# Reading a nanobody interface with integration host factor

The target is an actinobacterial-type integration host factor from Corynebacterium, possibly one domain of the full protein.

Target sequence: MALPTLTPGQRKAALDAAHATRTARAQIKRNLKAGTLDPAQVLCSRGDKNIGGITVVQFIAALPRYGRARAKNICTELGIDPGKHLRALGDIQAFRLAHRITPTNKEN

Starting nanobody: QVQLVESGGALVQPGGSLRLSCAASGFTIRDSSIRWYRQAPGKEREWVAGMMFRLNVTSYEDSVKGRFTISRDDARNTVYLQMNSLKPEDTAVYYCNVELGSEYWGQGTQVTVSS

The predicted pose of the binder on its target:
């Protein structure tokens, strides 16, 4: 009976890939919190596997003026499951979310 | 009826350029978001670039940033993907995609980057 084994190189590659995913998502959230990454850009990139695995509530809660309670309230307002992954947002949902969380510039 | 038709795929040398077109019918691109995906043989389909037209926002996967540019022609209801400095790893079938209650895909256009 052959054991279901990975070579040392295959095992390292799998661990490196998992670490890279966690690191990339953490960096995205840090940049959102710091205000250095445009939330609309993130939503536009939701097809990316790293970004797409972030949930809607995690995404909103990462923004500078938002906590988890406010994030859940926005999801309710927009009819979005807070546990939905960003990749699963439809185009209309993504647009409505981007518009809701982006400051309006009514003076212009 | 919603339809997406990609064109412009070709065989090109490394360092070369191509422009892909995604001609849309049955909806107005101005009211949508169109995304480019690609799939190399034996690999999962991967997102490449996207445009949210109402917000005028574009985004790119890291490996193509600075080399690929998404653009649009509203009059022709067409989205473009300009691909510069092409590399062998860009070889794939390229698809455009839109979500309008249901997901719609084009048939794909083959890009091959080889010496």
């Amino acid at each position: 009976m052959a054991l279901p084994t990975l070579t040392p190189g295959q095992r390292k590659a799998a661990l490196d890939a998992a670490h890279a995913t966690r690191t990339a998502r953490a960096q995205i959230k840090r940049n959102l919190k710091a205000g250095t990454l445009d939330p609309a850009q993130v939503l536009c990139s939701r097809g990316d596997k790293n970004i797409g695995g972030i949930t809607v509530v995690q995404f909103i809660a990462a923004l500078p003026r938002y906590g988890r309670a406010r994030a859940k309230n926005i999801c309710t307002e927009l009819g979005i499951d807070p546990g939905k992954h960003l990749r699963a947002l439809g185009d209309i949902q993504a647009f409505r979310l981007a518009h809701r969380i982006t400051p309006t510039n009514k003076e212009n | 009826q919603v339809q997406l038709v990609e064109s412009g795929g070709a065989l090109v040398q490394p360092g070369g350029s191509l422009r892909l077109s995604c001609a849309a019918s049955g909806f107005t691109i101005r009211d949508s978001s169109i995304r480019w995906y690609r799939q190399a043989p034996g690999k999962e389909r991967e997102w490449v670039a996207g445009m949210m037209f109402r917000l005028n926002v574009t985004s790119y996967e890291d490996s193509v940033k600075g080399r690929f540019t998404i653009s649009r022609d509203d009059a022709r209801n067409t989205v473009y993907l300009q691909m510069n400095s092409l590399k062998p790893e860009d070889t794939a079938v390229y698809y455009c995609n839109v979500e309008l209650g249901s997901e719609y895909w084009g048939q794909g256009t083959q890009v091959t980057v080889s010496s």

The site centers on two target stretches of helix and loop, Ala40 to Asp48 and Arg87 to Ala98. Every replacement is in the nanobody binder, whose numbering is sequential rather than by an antibody scheme. All structures and binding changes here are computed predictions, not measurements. Each variant is built from and compared with the incumbent, the best design so far.

## Around target Ser45, Arg46 and Asp91

Problem: Binder Ser59, in CDR2, nestles against target Cys44 and Ser45, hydrogen bonding to both backbones and the Ser45 side chain. What does S59Q do?

Solution: Predicted affinity decreases sharply, and no reliable pose emerges. Glutamine is also polar, but probably too long for such close contact.

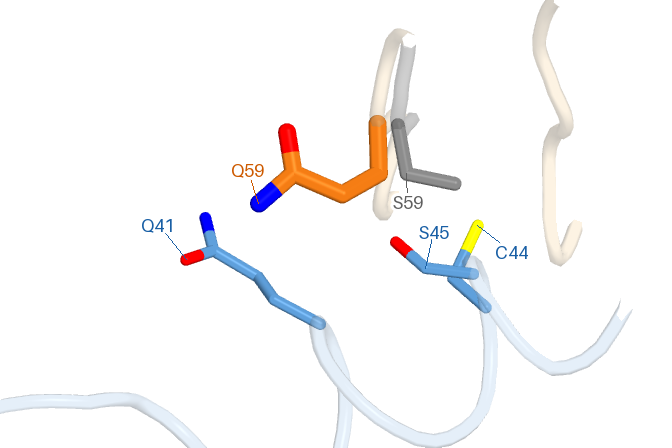
S59Q beside target Gln41, Cys44 and Ser45, with the old side chain gray, the new one orange and target residues blue. Here and below, any dashes link polar atoms that lie close in one sampled model; only those that persist from model to model count as bonds in the text.

Problem: How does S59H fare at that same contact with target Cys44 and Ser45?

Solution: The variant is predicted to bind far more weakly, again without a dependable pose. A ring likely cannot fit where the small hydroxyl sits.

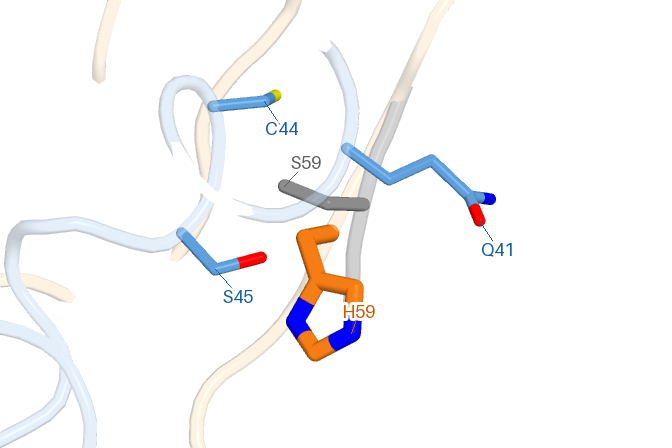
S59H beside target Gln41, Cys44 and Ser45.

Problem: Binder Arg35, by CDR1, forms a salt bridge with target Asp91 but lies near the like-charged target Arg46. What follows from R35Y?

Solution: Predicted affinity increases, and this variant becomes the incumbent. Tyr35 hydrogen bonds to both residues, plausibly because a hydroxyl can donate and accept. Binder Leu55 also gains target Ala98, while binder Ser33 and Met52 lose some packing, so the cause is uncertain.

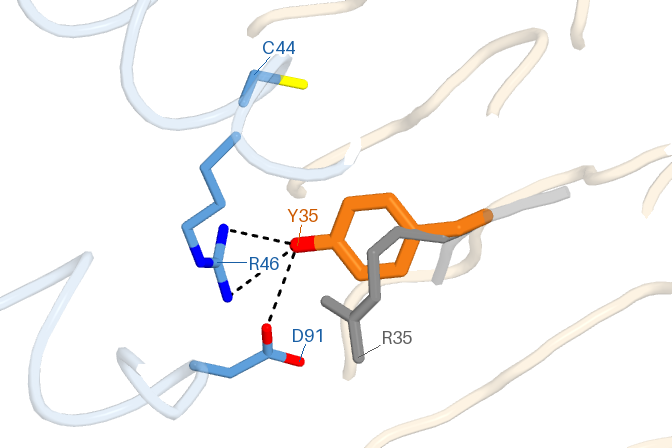
R35Y with target Cys44, Arg46 and Asp91.

Problem: Binder Phe53, in CDR2, has no lasting target contact. Binder Glu99, in CDR3, hydrogen bonds to the backbone of target Asp91, close to its negative charge. What happens with F53L and E99N?

Solution: Predicted affinity is essentially unchanged, so the incumbent stays. Leu53 makes no regular contact, while Asn99 meets target Gly90 and bonds to Asp91 through its own backbone. Binder Tyr35 trades its Asp91 bond for one to the target Leu43 backbone, so gains and losses may cancel.

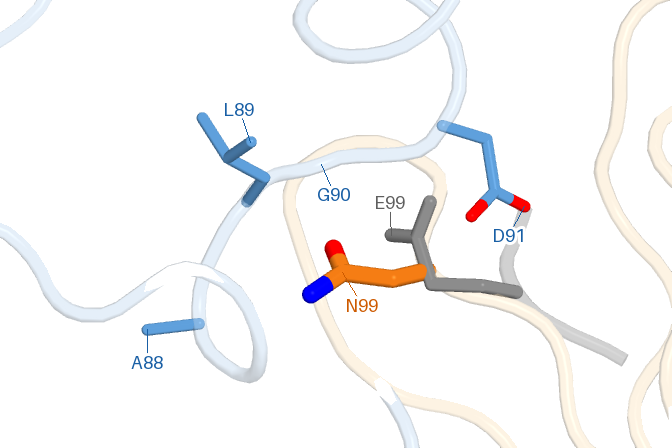
E99N with target Ala88, Leu89, Gly90 and Asp91.

## CDR1 and CDR2 across target Cys44 and Phe95

Problem: Binder Tyr35 bonds to target Arg46 and Asp91, and binder Leu55, in CDR2, rests against target Phe95 and Ala98. What do Y35N and L55I do together?

Solution: Predicted affinity decreases steeply. Asn35 only grazes target Cys44, and Ile55 retains just Phe95. Either replacement could be responsible.

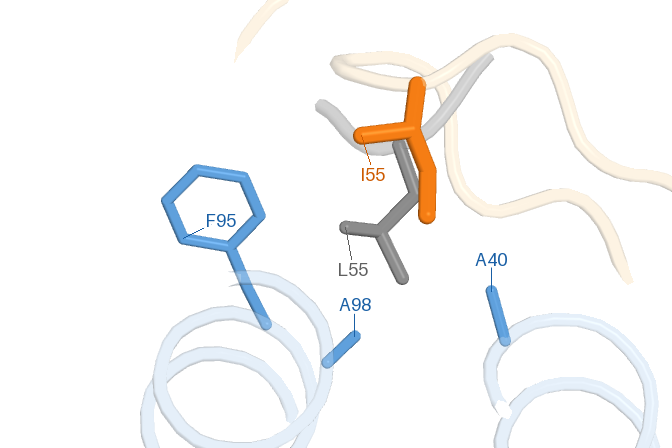
L55I with target Ala40, Phe95 and Ala98.

Problem: Binder Ser33, in CDR1, just brushes target Asp91. What is the effect of S33D?

Solution: Much weaker binding is predicted, with no trustworthy pose. The larger side chain may crowd Asp91, and their negative charges would repel.

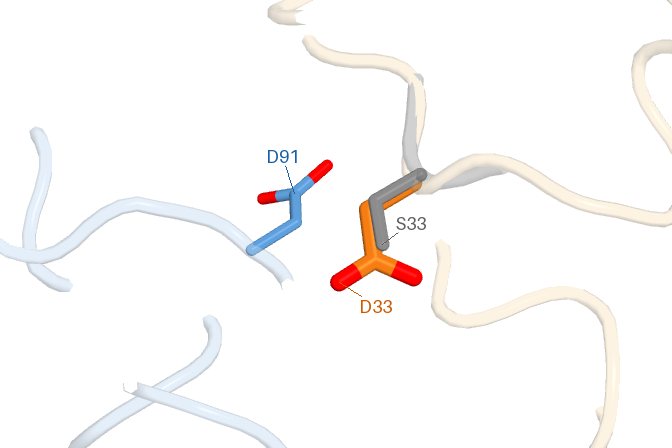
S33D near target Asp91, with the variant laid onto the earlier design's pose.

Problem: Binder Ser59 now lies against target Cys44 and hydrogen bonds to Ser45. What does S59Y do?

Solution: The variant is predicted to bind more weakly. It adopts a different pose, with Tyr59 against target Thr23 and Ala24. As with glutamine and histidine, the original spot seems to lack room.

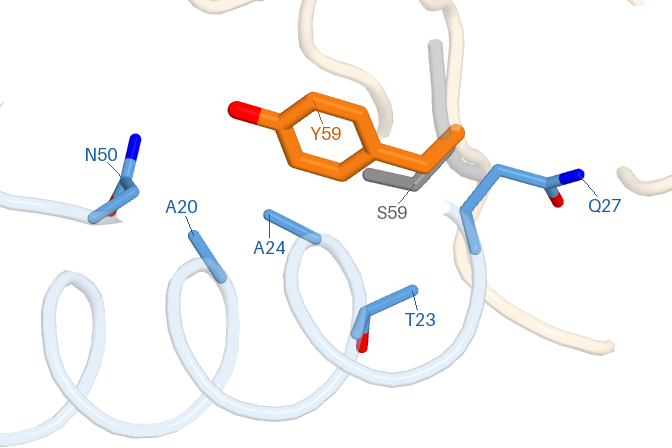
S59Y with target Ala20, Thr23, Ala24, Gln27 and Asn50, with the old binder laid onto the new pose.

Problem: S33T adds a methyl group to the binder serine that skims target Asp91. How does it fare?

Solution: Predicted affinity decreases greatly, and the binder cannot be placed with confidence. Threonine is neutral, so the position appears sensitive to size or shape, not just charge.

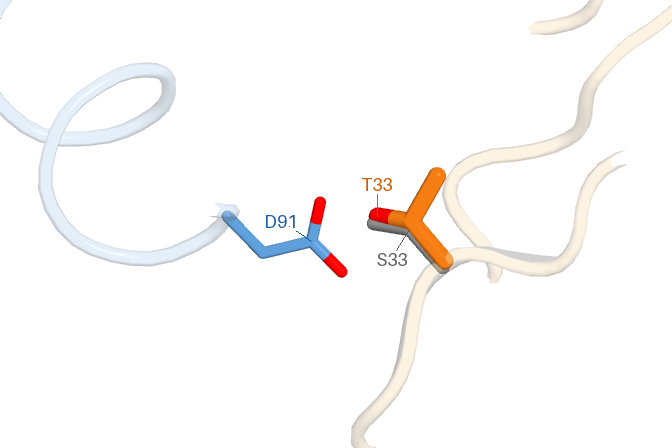
S33T near target Asp91, with the variant laid onto the earlier design's pose.

Problem: In CDR2, binder Met51 grazes target Cys44 and binder Met52 leans on it, while binder Glu99 bonds to the target Asp91 backbone. What comes of M51W, M52V and E99Y?

Solution: Binding is predicted to be far weaker, and no convincing pose is found. Two bulky rings and a shortened side chain may spoil the fit, but their effects cannot be separated.

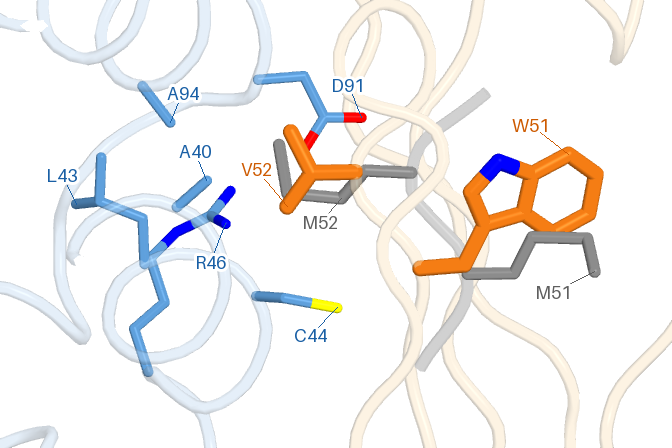
M52V and M51W with target Ala40, Leu43, Cys44, Arg46, Asp91 and Ala94.

Problem: Binder Arg54, in CDR2, lies against target Phe95. What does R54S do?

Solution: Predicted affinity decreases. Ser54 still touches Phe95, but probably covers the ring less well than arginine's long side chain.

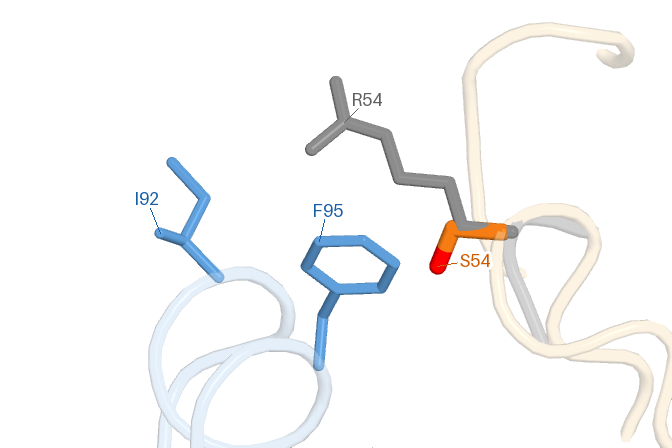
R54S with target Ile92 and Phe95.

Problem: Binder Leu55 contacts target Phe95 and Ala98. What happens with L55V alone?

Solution: A large decrease in affinity is predicted. Val55 keeps only Phe95. Like isoleucine, valine branches next to the backbone, and that shape may suit this spot poorly even though it is hydrophobic.

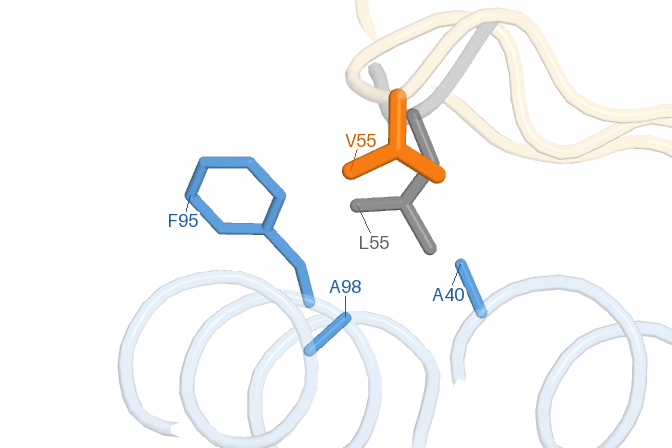
L55V with target Ala40, Phe95 and Ala98.

Problem: Binder Tyr35 bonds to target Arg46 and Asp91, binder Met52 meets target Cys44, and binder Glu99 bonds to the Asp91 backbone. What do Y35H, M52H and E99K do?

Solution: The variant is predicted to bind much more weakly and has no reliable pose. Losing the flexible, nonpolar Met52 may matter, but no single replacement can be blamed.

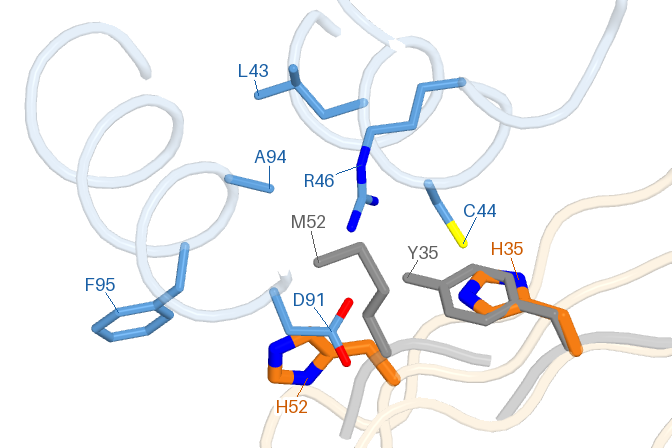
M52H and Y35H with target Leu43, Cys44, Arg46, Asp91, Ala94 and Phe95, with the variant laid onto the earlier design's pose.

## The Asp91 region and the rim of the site

Problem: Binder Glu103, in CDR3, makes no consistent target contact. What is the effect of E103D?

Solution: Predicted affinity holds about level, and the incumbent remains. Asp103 keeps the charge and also stays clear of the target, which probably explains the indifference.

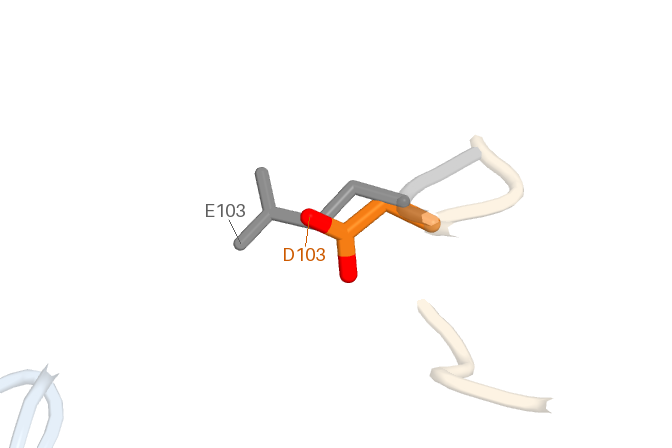
E103D, with no target residue close enough to draw.

Problem: Binder Tyr35 bonds to target Arg46 and Asp91, while binder Phe53 lacks a regular contact. What follows from Y35R and F53L?

Solution: Tighter binding is predicted, making this the incumbent. Arg35 regains the Asp91 salt bridge, still near Arg46. Binder Ser33 now hydrogen bonds to both, while binder Leu55 loses target Ala98 and binder Glu99 loses its charge conflict and one bond with Asp91.

This design differs from the start only by F53L, so that replacement appears helpful alongside Arg35. Leu53 has no lasting target contact, so any benefit is presumably indirect.

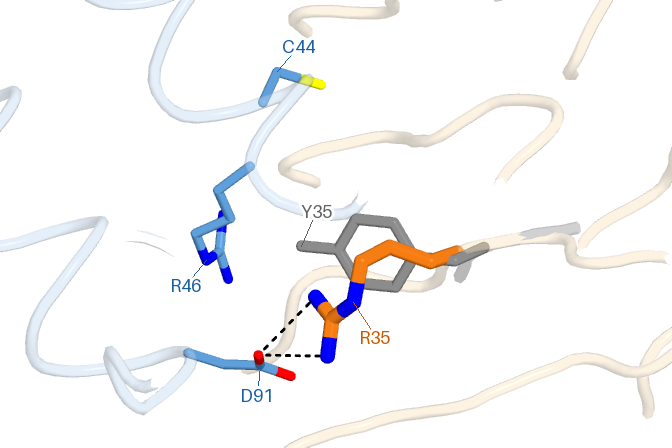
Y35R with target Cys44, Arg46 and Asp91.

Problem: Binder Ser33 now bonds to target Arg46 and sits against Asp91, bonding to it through the serine backbone. Binder Leu55 touches target Phe95. How do S33T and L55T fare?

Solution: Predicted affinity decreases sharply. Thr33 gains a side-chain bond to Asp91 but loses Arg46, and Thr55 still meets Phe95. Both could contribute, given the earlier results with branching near the backbone at these positions.

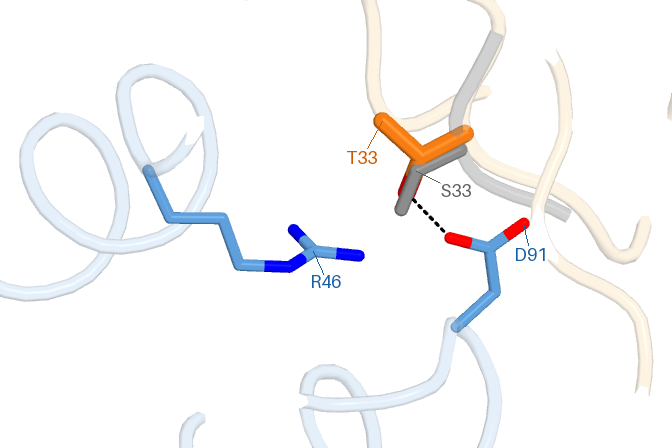
S33T with target Arg46 and Asp91.

Problem: Binder Asp31, in CDR1, lightly touches target Asp91 and Ile92. What does D31Y do?

Solution: The variant is predicted to bind more weakly. Tyr31 finds no lasting partner, binder Ser33 loses its bond to target Arg46, and binder Glu99 again approaches the charge of Asp91. The replacement may disturb its neighbors' positions.

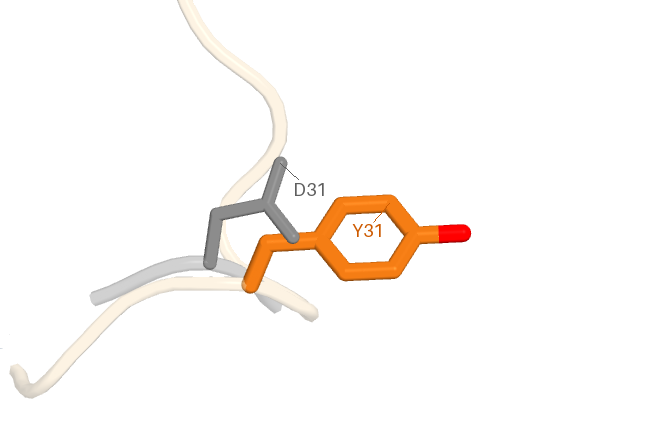
D31Y, with no target residue close enough to draw.

Problem: Binder Ser33 engages target Arg46 and Asp91, and binder Leu55 meets target Phe95. Binder Glu99 lies against target Gly90 and bonds to Asp91 through its backbone. What comes of S33N, L55W and E99Y?

Solution: Far weaker binding is predicted. The pose shifts and contacts spread: Asn33 reaches target Phe95, Trp55 adds target Ala98 and His99, and Tyr99 adds target Ala88 and Leu89. These contacts do not explain the loss, though added bulk may displace the binder from a better fit.

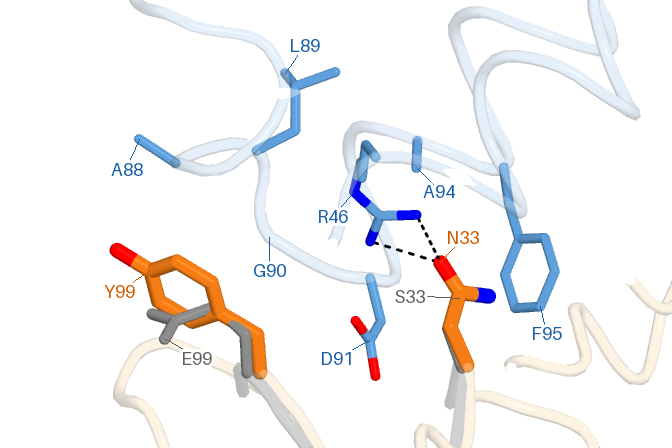
E99Y and S33N with target Arg46, Ala88, Leu89, Gly90, Asp91, Ala94 and Phe95.

Problem: Binder Arg35 pairs with target Asp91 near Arg46. Binder Val57, in CDR2, contacts target Ala40, Gln41 and Cys44, and binder Glu99 meets target Gly90 and Asp91. What do R35H, V57L and E99N do?

Solution: Predicted affinity increases, and all three replacements enter the incumbent. His35 only brushes Cys44 and Arg46, and Leu57 keeps valine's partners. Asn99 retains its predecessor's contacts and adds a hydrogen bond to the target Ala88 backbone. That bond, less charge repulsion or fuller packing could each help, but none is isolated.

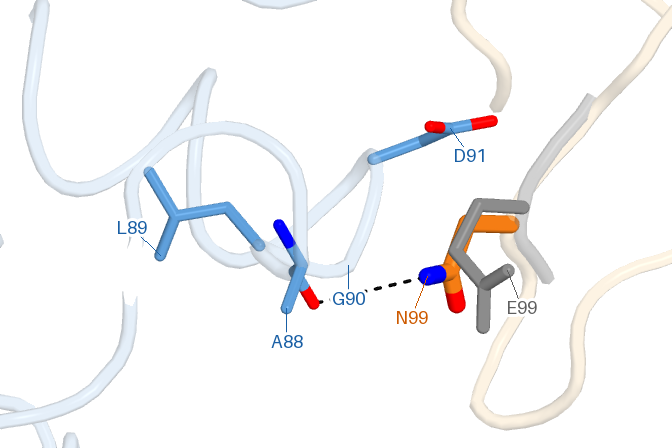
E99N with target Ala88, Leu89, Gly90 and Asp91.

Problem: Binder Arg30, in CDR1, forms a salt bridge with target Glu107 and bonds to the target Asn108 backbone. Binder Leu100, in CDR3, skims target Asp91. What happens with R30M and L100T?

Solution: Predicted affinity barely changes, so the incumbent stands. Met30 loses both partners, Thr100 still skims Asp91, and binder Ser32 gains contact with it. Bonds to the target's probably flexible tail may be worth little.

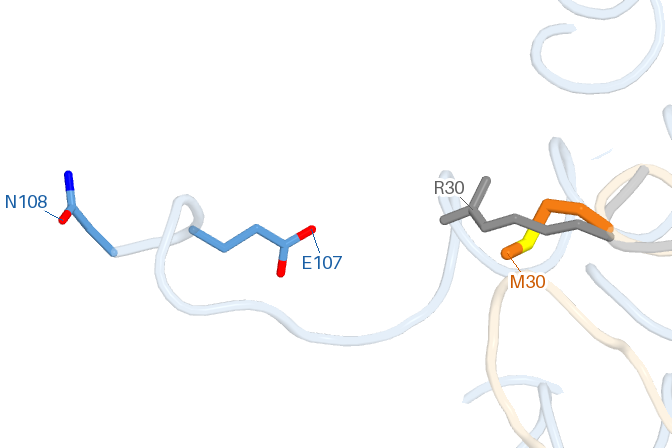
R30M with target Glu107 and Asn108.

## What the target wants from a binder

The best design carries R35H, F53L, V57L and E99N. It has a confidently modelled interface and is predicted to bind far more tightly than the start.

Final sequence: QVQLVESGGALVQPGGSLRLSCAASGFTIRDSSIHWYRQAPGKEREWVAGMMLRLNLTSYEDSVKGRFTISRDDARNTVYLQMNSLKPEDTAVYYCNVNLGSEYWGQGTQVTVSS

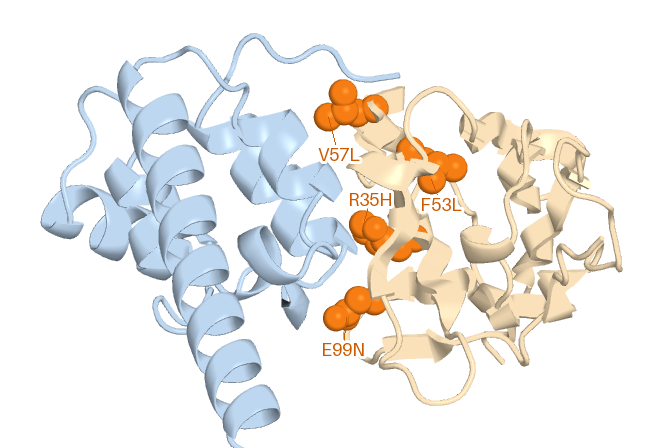
The final complex, with the target pale blue, the binder pale orange and side chains that differ from the start as orange spheres.

The predictions favor small serines at binder positions 33 and 59, the first beside target Arg46 and Asp91, the second against target Cys44 and Ser45. They also favor binder Leu55 and the long Arg54 over target Phe95. Binder Met52 and Leu57 supply nonpolar packing around Cys44, and binder Trp47 covers target Ser45, Gly47 and Asp48, though none of these three is tested alone.

Binder position 99 holds Asp91 through its backbone, and the best design puts a neutral asparagine there to reach the target Ala88 backbone. Position 35 accepts arginine, tyrosine or histidine depending on its surroundings, so its salt bridge appears optional. Asp31 and Leu53 seem to help indirectly.

The predictions argue against larger side chains at binder positions 33 and 59, branching near the backbone at 55, a short side chain at 54 and tyrosine at 31. Against this target, they favor a close fit over extra bulk.